# Substitutions in a nanobody designed against shikimate kinase

The target, shikimate kinase from Acidimicrobiales: MSLDASVVLVGLSGTGKSTVAEWVASRAGLPARDLDSLVEDDAGASVARLFADRGEAGFRRLELEALRRVLAGPPAVIATGGGVVTTPGARDLLSGRTVLWLRARTDTLVERLAGDGVTRPLLWSTSAGSDASAGSDLAERLEAMVTERTPLYAEVATDVVDVDGLTVDQVGDRVLELVAADASAGGRR

The starting nanobody (VHH): EVQLVESGGGLVQAGGSLRLSCAASGFKISNSEAYWYRQAPGKEREWVAAIMLGGIFPYADSVKGRFTISRDNSKNTVYLQMNSLKPEDTAVYYCNVIIRASPDIVKMYWGQGTQVTVSS

Predicted starting complex, target first:
């Protein structure tokens, strides 16, 4: 595949954006970039620490700057954080780019996120004693995020891939097909 | 060939009403998720309304109670009824549709937009 522009993956945590980005990048001959990792490298702190120290607004400013920088650089396959679309400036930067929305049902997301050991500030309660209801609490928070973010993902996306029941390879093949079709049609929609 | 064509825009006085249409060809609207967005000159695009396969999605706060989205399967068209219009509703309005083309593949389509101008 001959690509001269970046491919951006958006969607909620648990849709496999980073893994799919790596898979796609290897087939497209491009580097893979993870936006959260870029923010962490720039700041010298984890996303969880940045939320604690600077709040969500502070994190979103750092995230926007990292997005601007990576999009101004050489072509890459970029996995974004699930909340990047909530920032209006980020949606502006994505305008005119190839953006694939990886989308999943809430039950798929709960299954993938429960027990992966990753702390996600907007999804995890600090309440002790929530072990018995952790799955349903996560499901409720995810449904709230879906309500908030679905129109924002749809706004920026060039196309969408439903990932439910698919392997990384299958999702990556769909992404490559959509990217190839977009390039043949003369670029963005 | 799939097409989406918005219509129904125009000039209207504040307090007035308009009904926007998003007419689809090449697929059945009954199997789609549909979204309305708007973009005012010099402003960022913003979402206003959506209708999913399971029903109407919550409206954006700026239009709640004034705008109503609906789907007419017999005319293969999505509508946005806009009441109590305000000058800040002035924008180009865009329709976006997502449809499942096969069990494993979804497709996303945008219309060209229709201008709404609300004078004070």
């Amino acid at each position: 595949m001959s690509l001269d522009a970046s491919v951006v993956l958006v969607g909620l945590s648990g849709t496999g954006k980073s893994t799919v980005a790596e898979w796609v990048a290897s087939r497209a001959g491009l580097p893979a970039r993870d936006l959260d990792s870029l923010v962490e490298d720039d700041a010298g702190a984890s996303v969880a620490r940045l939320f604690a120290d600077r709040g969500e607004a502070g994190f979103r400013r750092l995230e926007l700057e990292a997005l601007r920088r990576v999009l101004a650089g050489p072509p890459a396959v970029i996995a974004t954080g699930g909340g990047v679309v909530t920032t209006p400036g980020a949606r502006d930067l994505l305008s005119g780019r190839t953006v694939l929305w990886l989308r999943a049902r809430t039950d798929t997301l709960v299954e993938r996120l429960a027990g992966d050991g990753v702390t996600r500030p907007l999804l995890w309660s600090t309440s002790a004693g929530s072990d018995a209801s952790a799955g349903s609490d996560l499901a409720e928070r995810l449904e709230a995020m879906v309500t908030e973010r679905t129109p924002l993902y749809a706004e920026v996306a060039t196309d969408v891939v439903d990932v439910d029941g698919l392997t990384v390879d299958q999702v990556g093949d769909r992404v490559l097909e959509l990217v190839a079709a977009d390039a043949s049609a003369g670029g963005r929609r | 060939e799939v097409q989406l064509v918005e219509s129904g825009g125009g000039l209207v006085q504040a307090g007035g009403s308009l009904r926007l249409s998003c007419a689809a060809s090449g697929f059945k609207i009954s199997n789609s998720e549909a979204y309305w967005y708007r973009q005012a000159p010099g402003k960022e695009r913003e979402w206003v309304a959506a209708i999913m396969l399971g029903g109407i999605f919550p409206y954006a706060d700026s239009v709640k109670g004034r705008f109503t989205i609906s789907r007419d399967n017999s005319k293969n068209t999505v509508y946005l009824q806009m009441n109590s219009l305000k000058p800040e509703d002035t924008a180009v309005y865009y329709c976006n549709v997502i449809i499942r083309a096969s069990p494993d593949i979804v497709k996303m389509y945008w219309g060209q937009g229709t201008q709404v101008t609300v004078s004070s």

Residues are numbered sequentially along each chain, not by an antibody scheme. None of these binders has been made or assayed, so every structure and binding outcome is a prediction.

The site on the kinase includes a helical face carrying T147, T150, P151, A154 and E155, and strands carrying W101, R103 and D159 to D162. A further target helix contributes R174 and L178. The starting nanobody meets the helical face with CDR1, CDR2 and framework residues, while CDR1 also reaches the strands and CDR3 lies across them. Each mutant is compared with the parent sequence, meaning the best design up to that point.

## The CDR3 rim and the helical face

For I105V, the predicted binding outlook is neutral. In CDR3, I105 rests against target R174, whereas valine, one carbon shorter, finds no lasting partner. That contact seems to contribute little, and the parent sequence stays as it is.

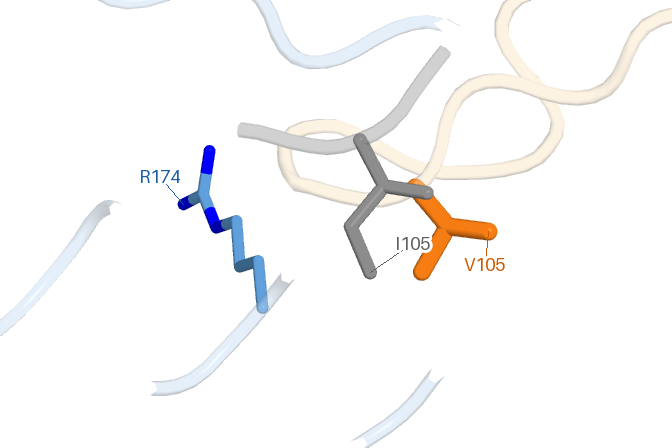
I105V beside target R174, with the old side chain in gray, the new one in orange and the target in blue. Dashes in these pictures mark polar contacts in a single prediction; some don't hold up in repeat predictions, and the text doesn't count them.

Y35E yields a binder expected to grip the target far less firmly. This CDR1 tyrosine lies over target T150, P151 and A154, and with glutamate the nanobody cannot be placed reliably. Presumably a largely nonpolar patch that suits an aromatic ring is a costly place to bury a charge. The tyrosine stays.

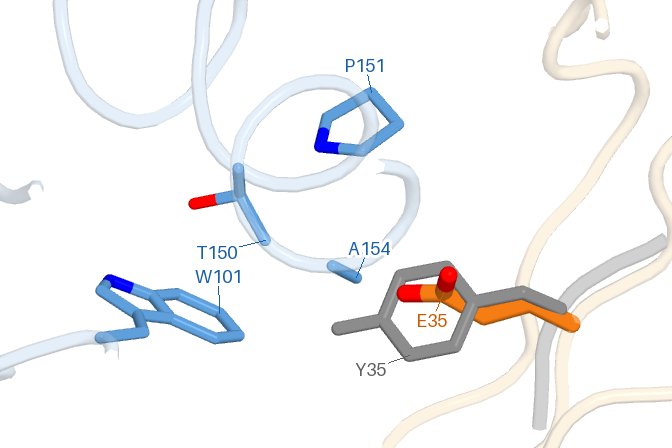
Y35E laid onto the parent sequence's pose, with target W101, T150, P151 and A154.

Evaluated computationally, D104E neither helps nor hurts binding. The CDR3 aspartate only grazes target L166, and the longer glutamate brushes both L166 and R174. The charge is unchanged and the extra reach produces no firm interaction, so the substitution is not kept.

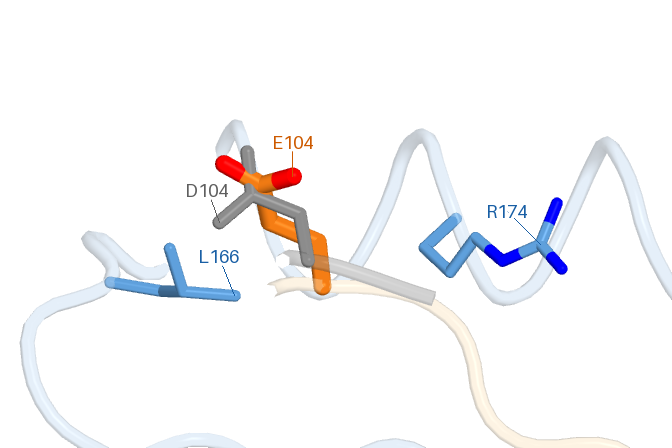
D104E with target L166 and R174.

The predicted effect of M52Y on binding is negative. In CDR2, M52 hardly reaches target T150, while tyrosine sits against T147 and T150 and hydrogen bonds to the T147 backbone. However, binder F57 comes away from target T147 and P151, and binder I105 from target R174. The new ring may displace a neighbour that already serves this surface better, and methionine is retained.

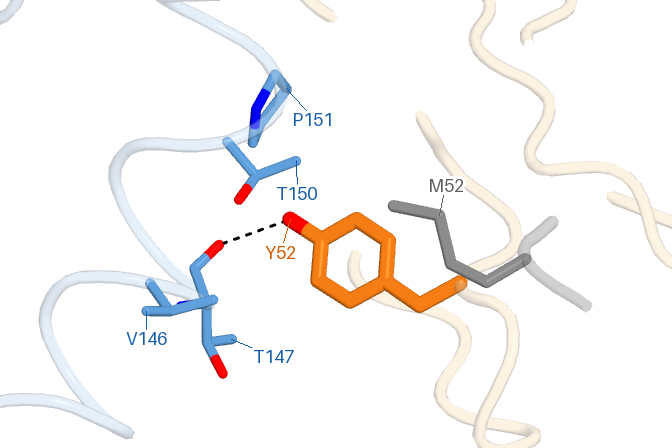
M52Y with target V146, T147, T150 and P151.

The Y35W mutant is modelled as binding less strongly. Tryptophan covers the same target residues as tyrosine, T150, P151 and A154, and binder F57 adds a contact with T150. Yet binder I98 and M108 both lose target W101. I suspect the bulkier ring disturbs how CDR3 settles alongside it. The parent sequence is unchanged.

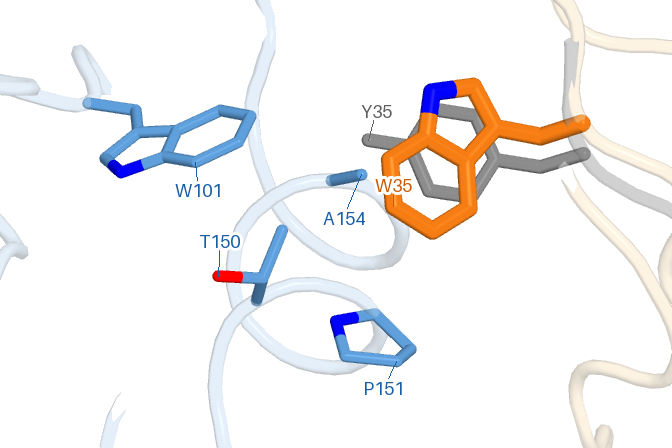
Y35W with target W101, T150, P151 and A154.

## CDR1 opposite target R103

The computed binding outlook for E33L is strongly negative. Binder E33 forms a salt bridge with target R103, and the leucine mutant has no dependable bound arrangement. Leucine offers the arginine neither a countercharge nor a hydrogen bond, which is a plausible cause. It is not carried forward.

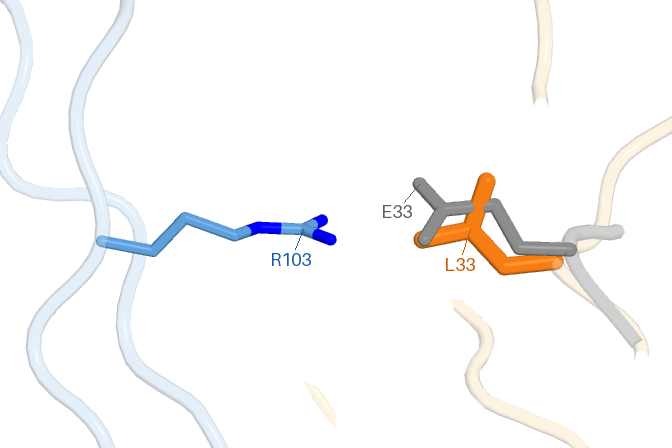
E33L superimposed on the parent sequence's pose, with target R103.

E33D gives a nanobody predicted to hold the target less firmly than the parent sequence. Aspartate preserves the salt bridge to target R103, which may be why the penalty is milder than with leucine. Binder M108 loses target W101, though, while binder F57 picks up target T150. Perhaps the shorter acid makes the nanobody shift to reach its partner. Glutamate remains.

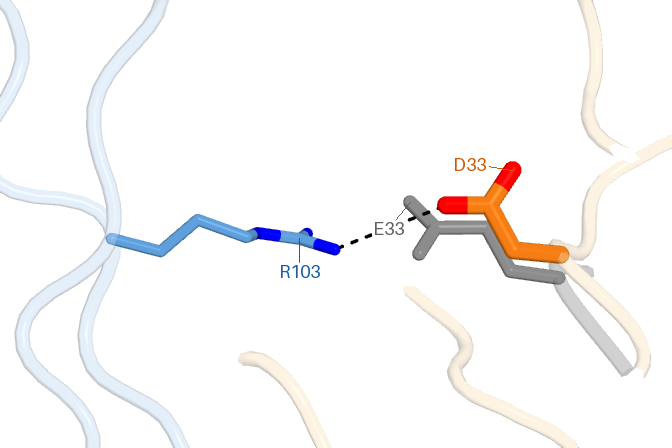
E33D with target R103.

## Where the strand meets the helix

In the calculations, M108A helps binding. The CDR3 methionine lies against target W101, A154 and A157. Alanine gives these up and sits against target T158, making a backbone-to-backbone hydrogen bond there and a backbone hydrogen bond to target R188. Binder I98 also gains target A154 and V160, and binder F57 gains target T150.

My reading is that removing the long side chain lets the CDR3 main chain approach the start of the target strand, while I98 takes over some of the packing. M108A becomes part of the parent sequence.

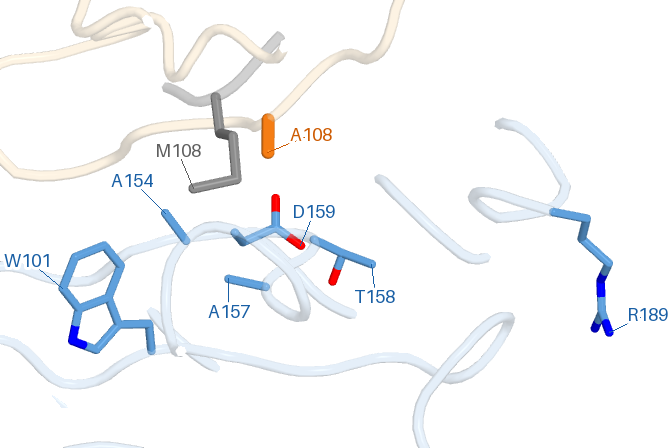
M108A with target W101, A154, A157, T158, D159 and R189.

F57T has a large negative effect on predicted binding. The CDR2 phenylalanine spans target T147, T150 and P151, whereas threonine makes no persistent contact. Binder M52 now meets T147 and T150, apparently without making up for the ring. CDR3 suffers too: K107 loses its salt bridge to target D182, and A108 its backbone bond to target T158. The ring may therefore help seat the whole nanobody, and it stays.

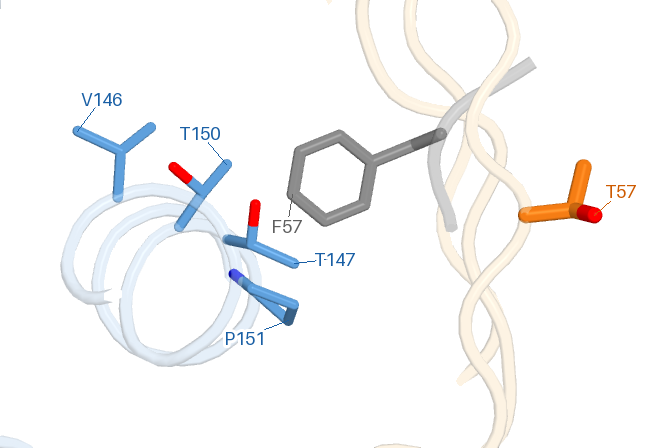
F57T with target V146, T147, T150 and P151.

The N96D mutant is expected to bind far less strongly. At the base of CDR3, N96 skims target A154, and aspartate only lightly touches A154 and E155. Such faint contacts do not explain so large a loss. A carboxylate partly shielded from water near target E155 could be unfavorable, but that is conjecture. Asparagine is kept.

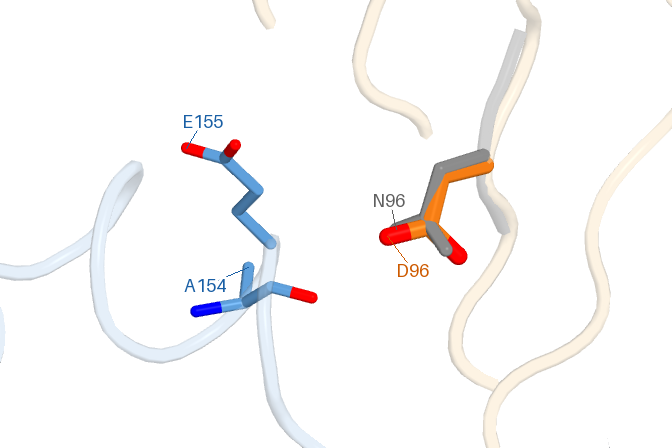
N96D with target A154 and E155.

## Over target P151

For Y35N, the modelled outlook is much weaker binding. In place of the tyrosine's packing against target T150, P151 and A154, there is no trustworthy docked structure to inspect. Asparagine is neutral, so charge is unlikely to be the whole explanation for Y35E. Both substitutions remove a broad aromatic surface, and neither is carried forward.

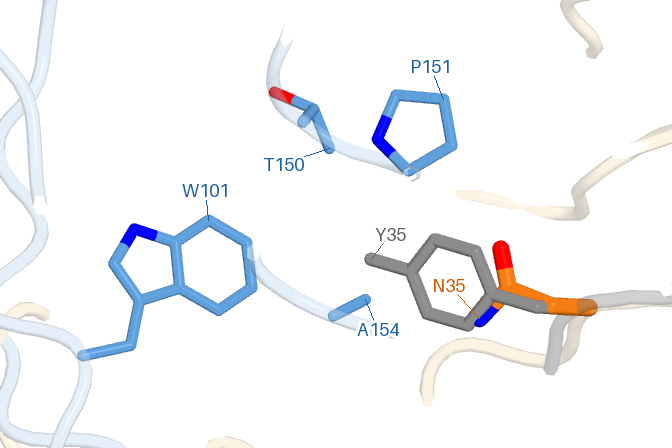
Y35N overlaid on the parent sequence's pose, with target W101, T150, P151 and A154.

Y35L produces a binder with a far weaker predicted grip. Leucine still meets target P151 and A154 but misses T150, which binder M52 now contacts. Binder I98 also loses target W101 and A154. Hydrophobicity alone seems insufficient: a flat ring of tyrosine's size may both cover the helix and support CDR3 packing. Y35 is retained.

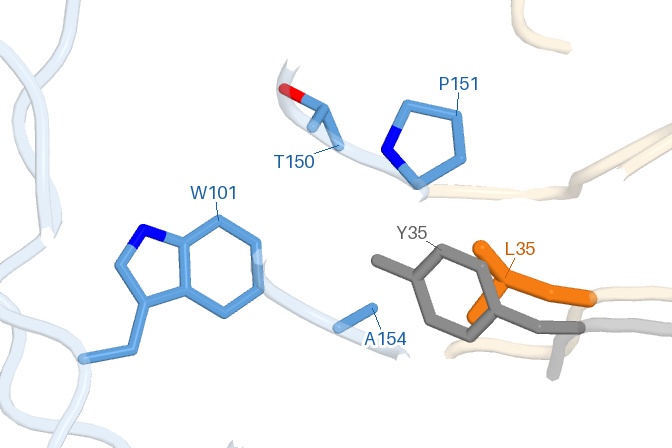
Y35L with target W101, T150, P151 and A154.

When modelled, F57L hurts binding. Leucine keeps no stable hold on target T147, T150 or P151, although binder M52 gains T150. In CDR3, D104 parts from target R174, K107 from target D182, and A108 loses its backbone bond to target T158. The penalty is smaller than with threonine, but both results suggest that this position needs the ring's reach and breadth. Phenylalanine stays.

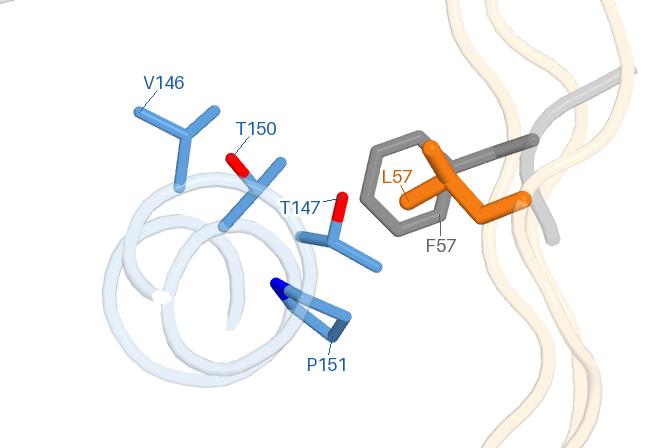
F57L with target V146, T147, T150 and P151.

## CDR3 along the strand and neighbouring helix

The computed effect of K107R on binding is positive. Binder K107 forms salt bridges with target D159 and D182 but lies near the positively charged target R188. Arginine keeps those bridges without that close approach, and a like-charge encounter between binder E44 and target D92 also disappears. Reduced repulsion may account for the gain, along with a guanidinium group well shaped for engaging carboxylates. K107R joins M108A in the parent sequence.

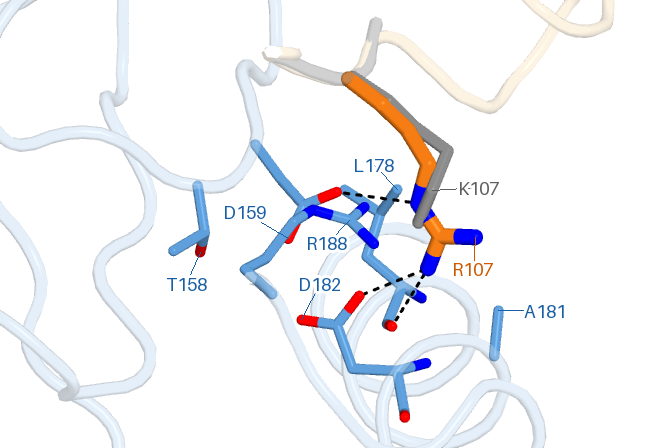
K107R with target T158, D159, L178, A181, D182 and R188.

The I105L mutant is predicted to bind about as strongly as the parent sequence. Binder I105 now leans on target L178, and leucine does the same. Together with the valine result, this suggests that the exact aliphatic shape matters little here. Isoleucine is left in place.

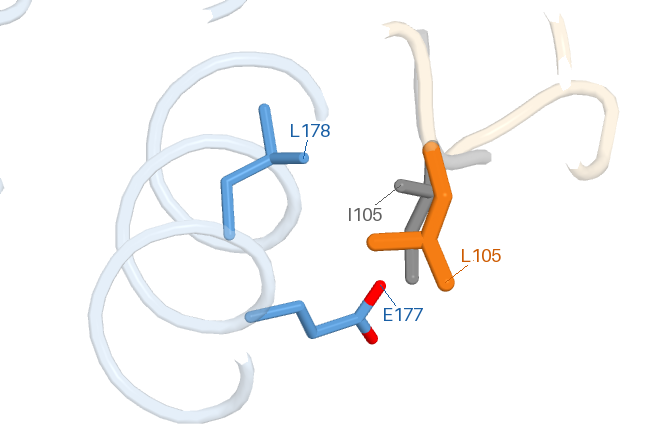
I105L with target E177 and L178.

The predicted binding outlook for V106L is positive. Both residues lie against target V160 and share a main-chain hydrogen bond with it, so the differences appear elsewhere. Binder D104 gains a backbone-to-backbone bond with target D162 and settles against target L166. In exchange, binder I98 loses target W101, binder R107 loses its bridge to target D182, and binder R100 comes near the like-charged target R103. Longer backbone pairing along the strand plausibly outweighs those costs, and V106L is kept.

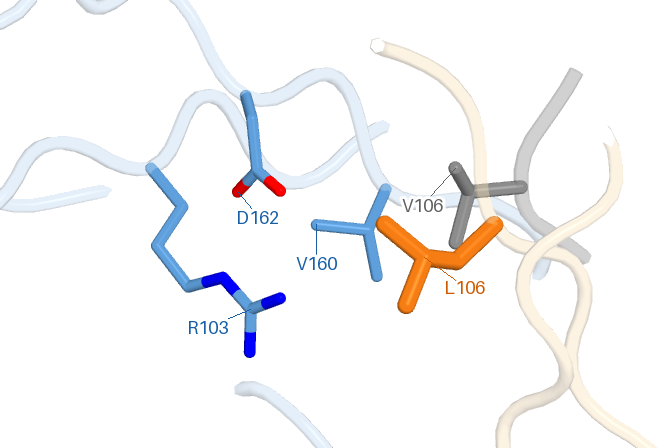
V106L with target R103, V160 and D162.

## The interface as a whole

The best design is V106L+K107R+M108A, which has a confidently modelled interface and is predicted to bind far better than the starting nanobody.

Its sequence: EVQLVESGGGLVQAGGSLRLSCAASGFKISNSEAYWYRQAPGKEREWVAAIMLGGIFPYADSVKGRFTISRDNSKNTVYLQMNSLKPEDTAVYYCNVIIRASPDILRAYWGQGTQVTVSS

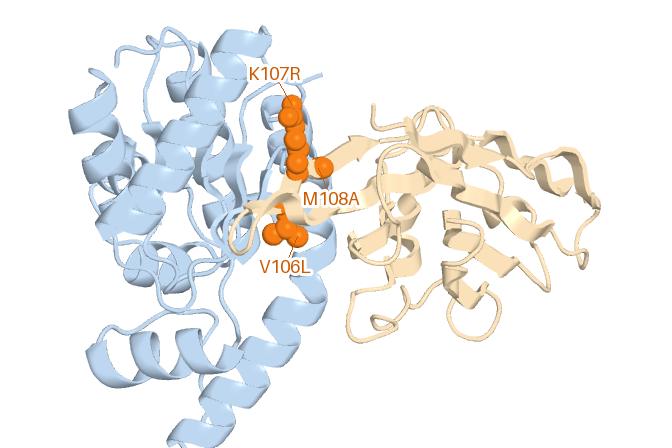
The final complex, with the target in pale blue, the binder in pale orange and the side chains of V106L+K107R+M108A as orange spheres.

On the target's helical face, the predictions favor aromatic cover around P151, from tyrosine at binder position 35 and phenylalanine at 57. Smaller side chains fare worse at both, as do tryptophan at 35 and an added tyrosine at 52. Framework Y37, R45, W47 and W110 also contact this helix, though their contributions are untested. Charge needs careful placement: binder position 33 prefers glutamate to aspartate or leucine opposite target R103, while aspartate at binder position 96, near target E155, is best avoided.

Along the strand, the predictions favor a CDR3 whose backbone at 104, 106 and 108 pairs with target D162, V160 and T158, respectively. In the binder, that goes with leucine at 106, arginine at 107 and a small alanine in place of methionine at 108. Positions 104 and 105 tolerate the conservative substitutions tried. Here the preferred side chains appear to be those that let the main chain lie close to the target, even at the price of some packing of their own.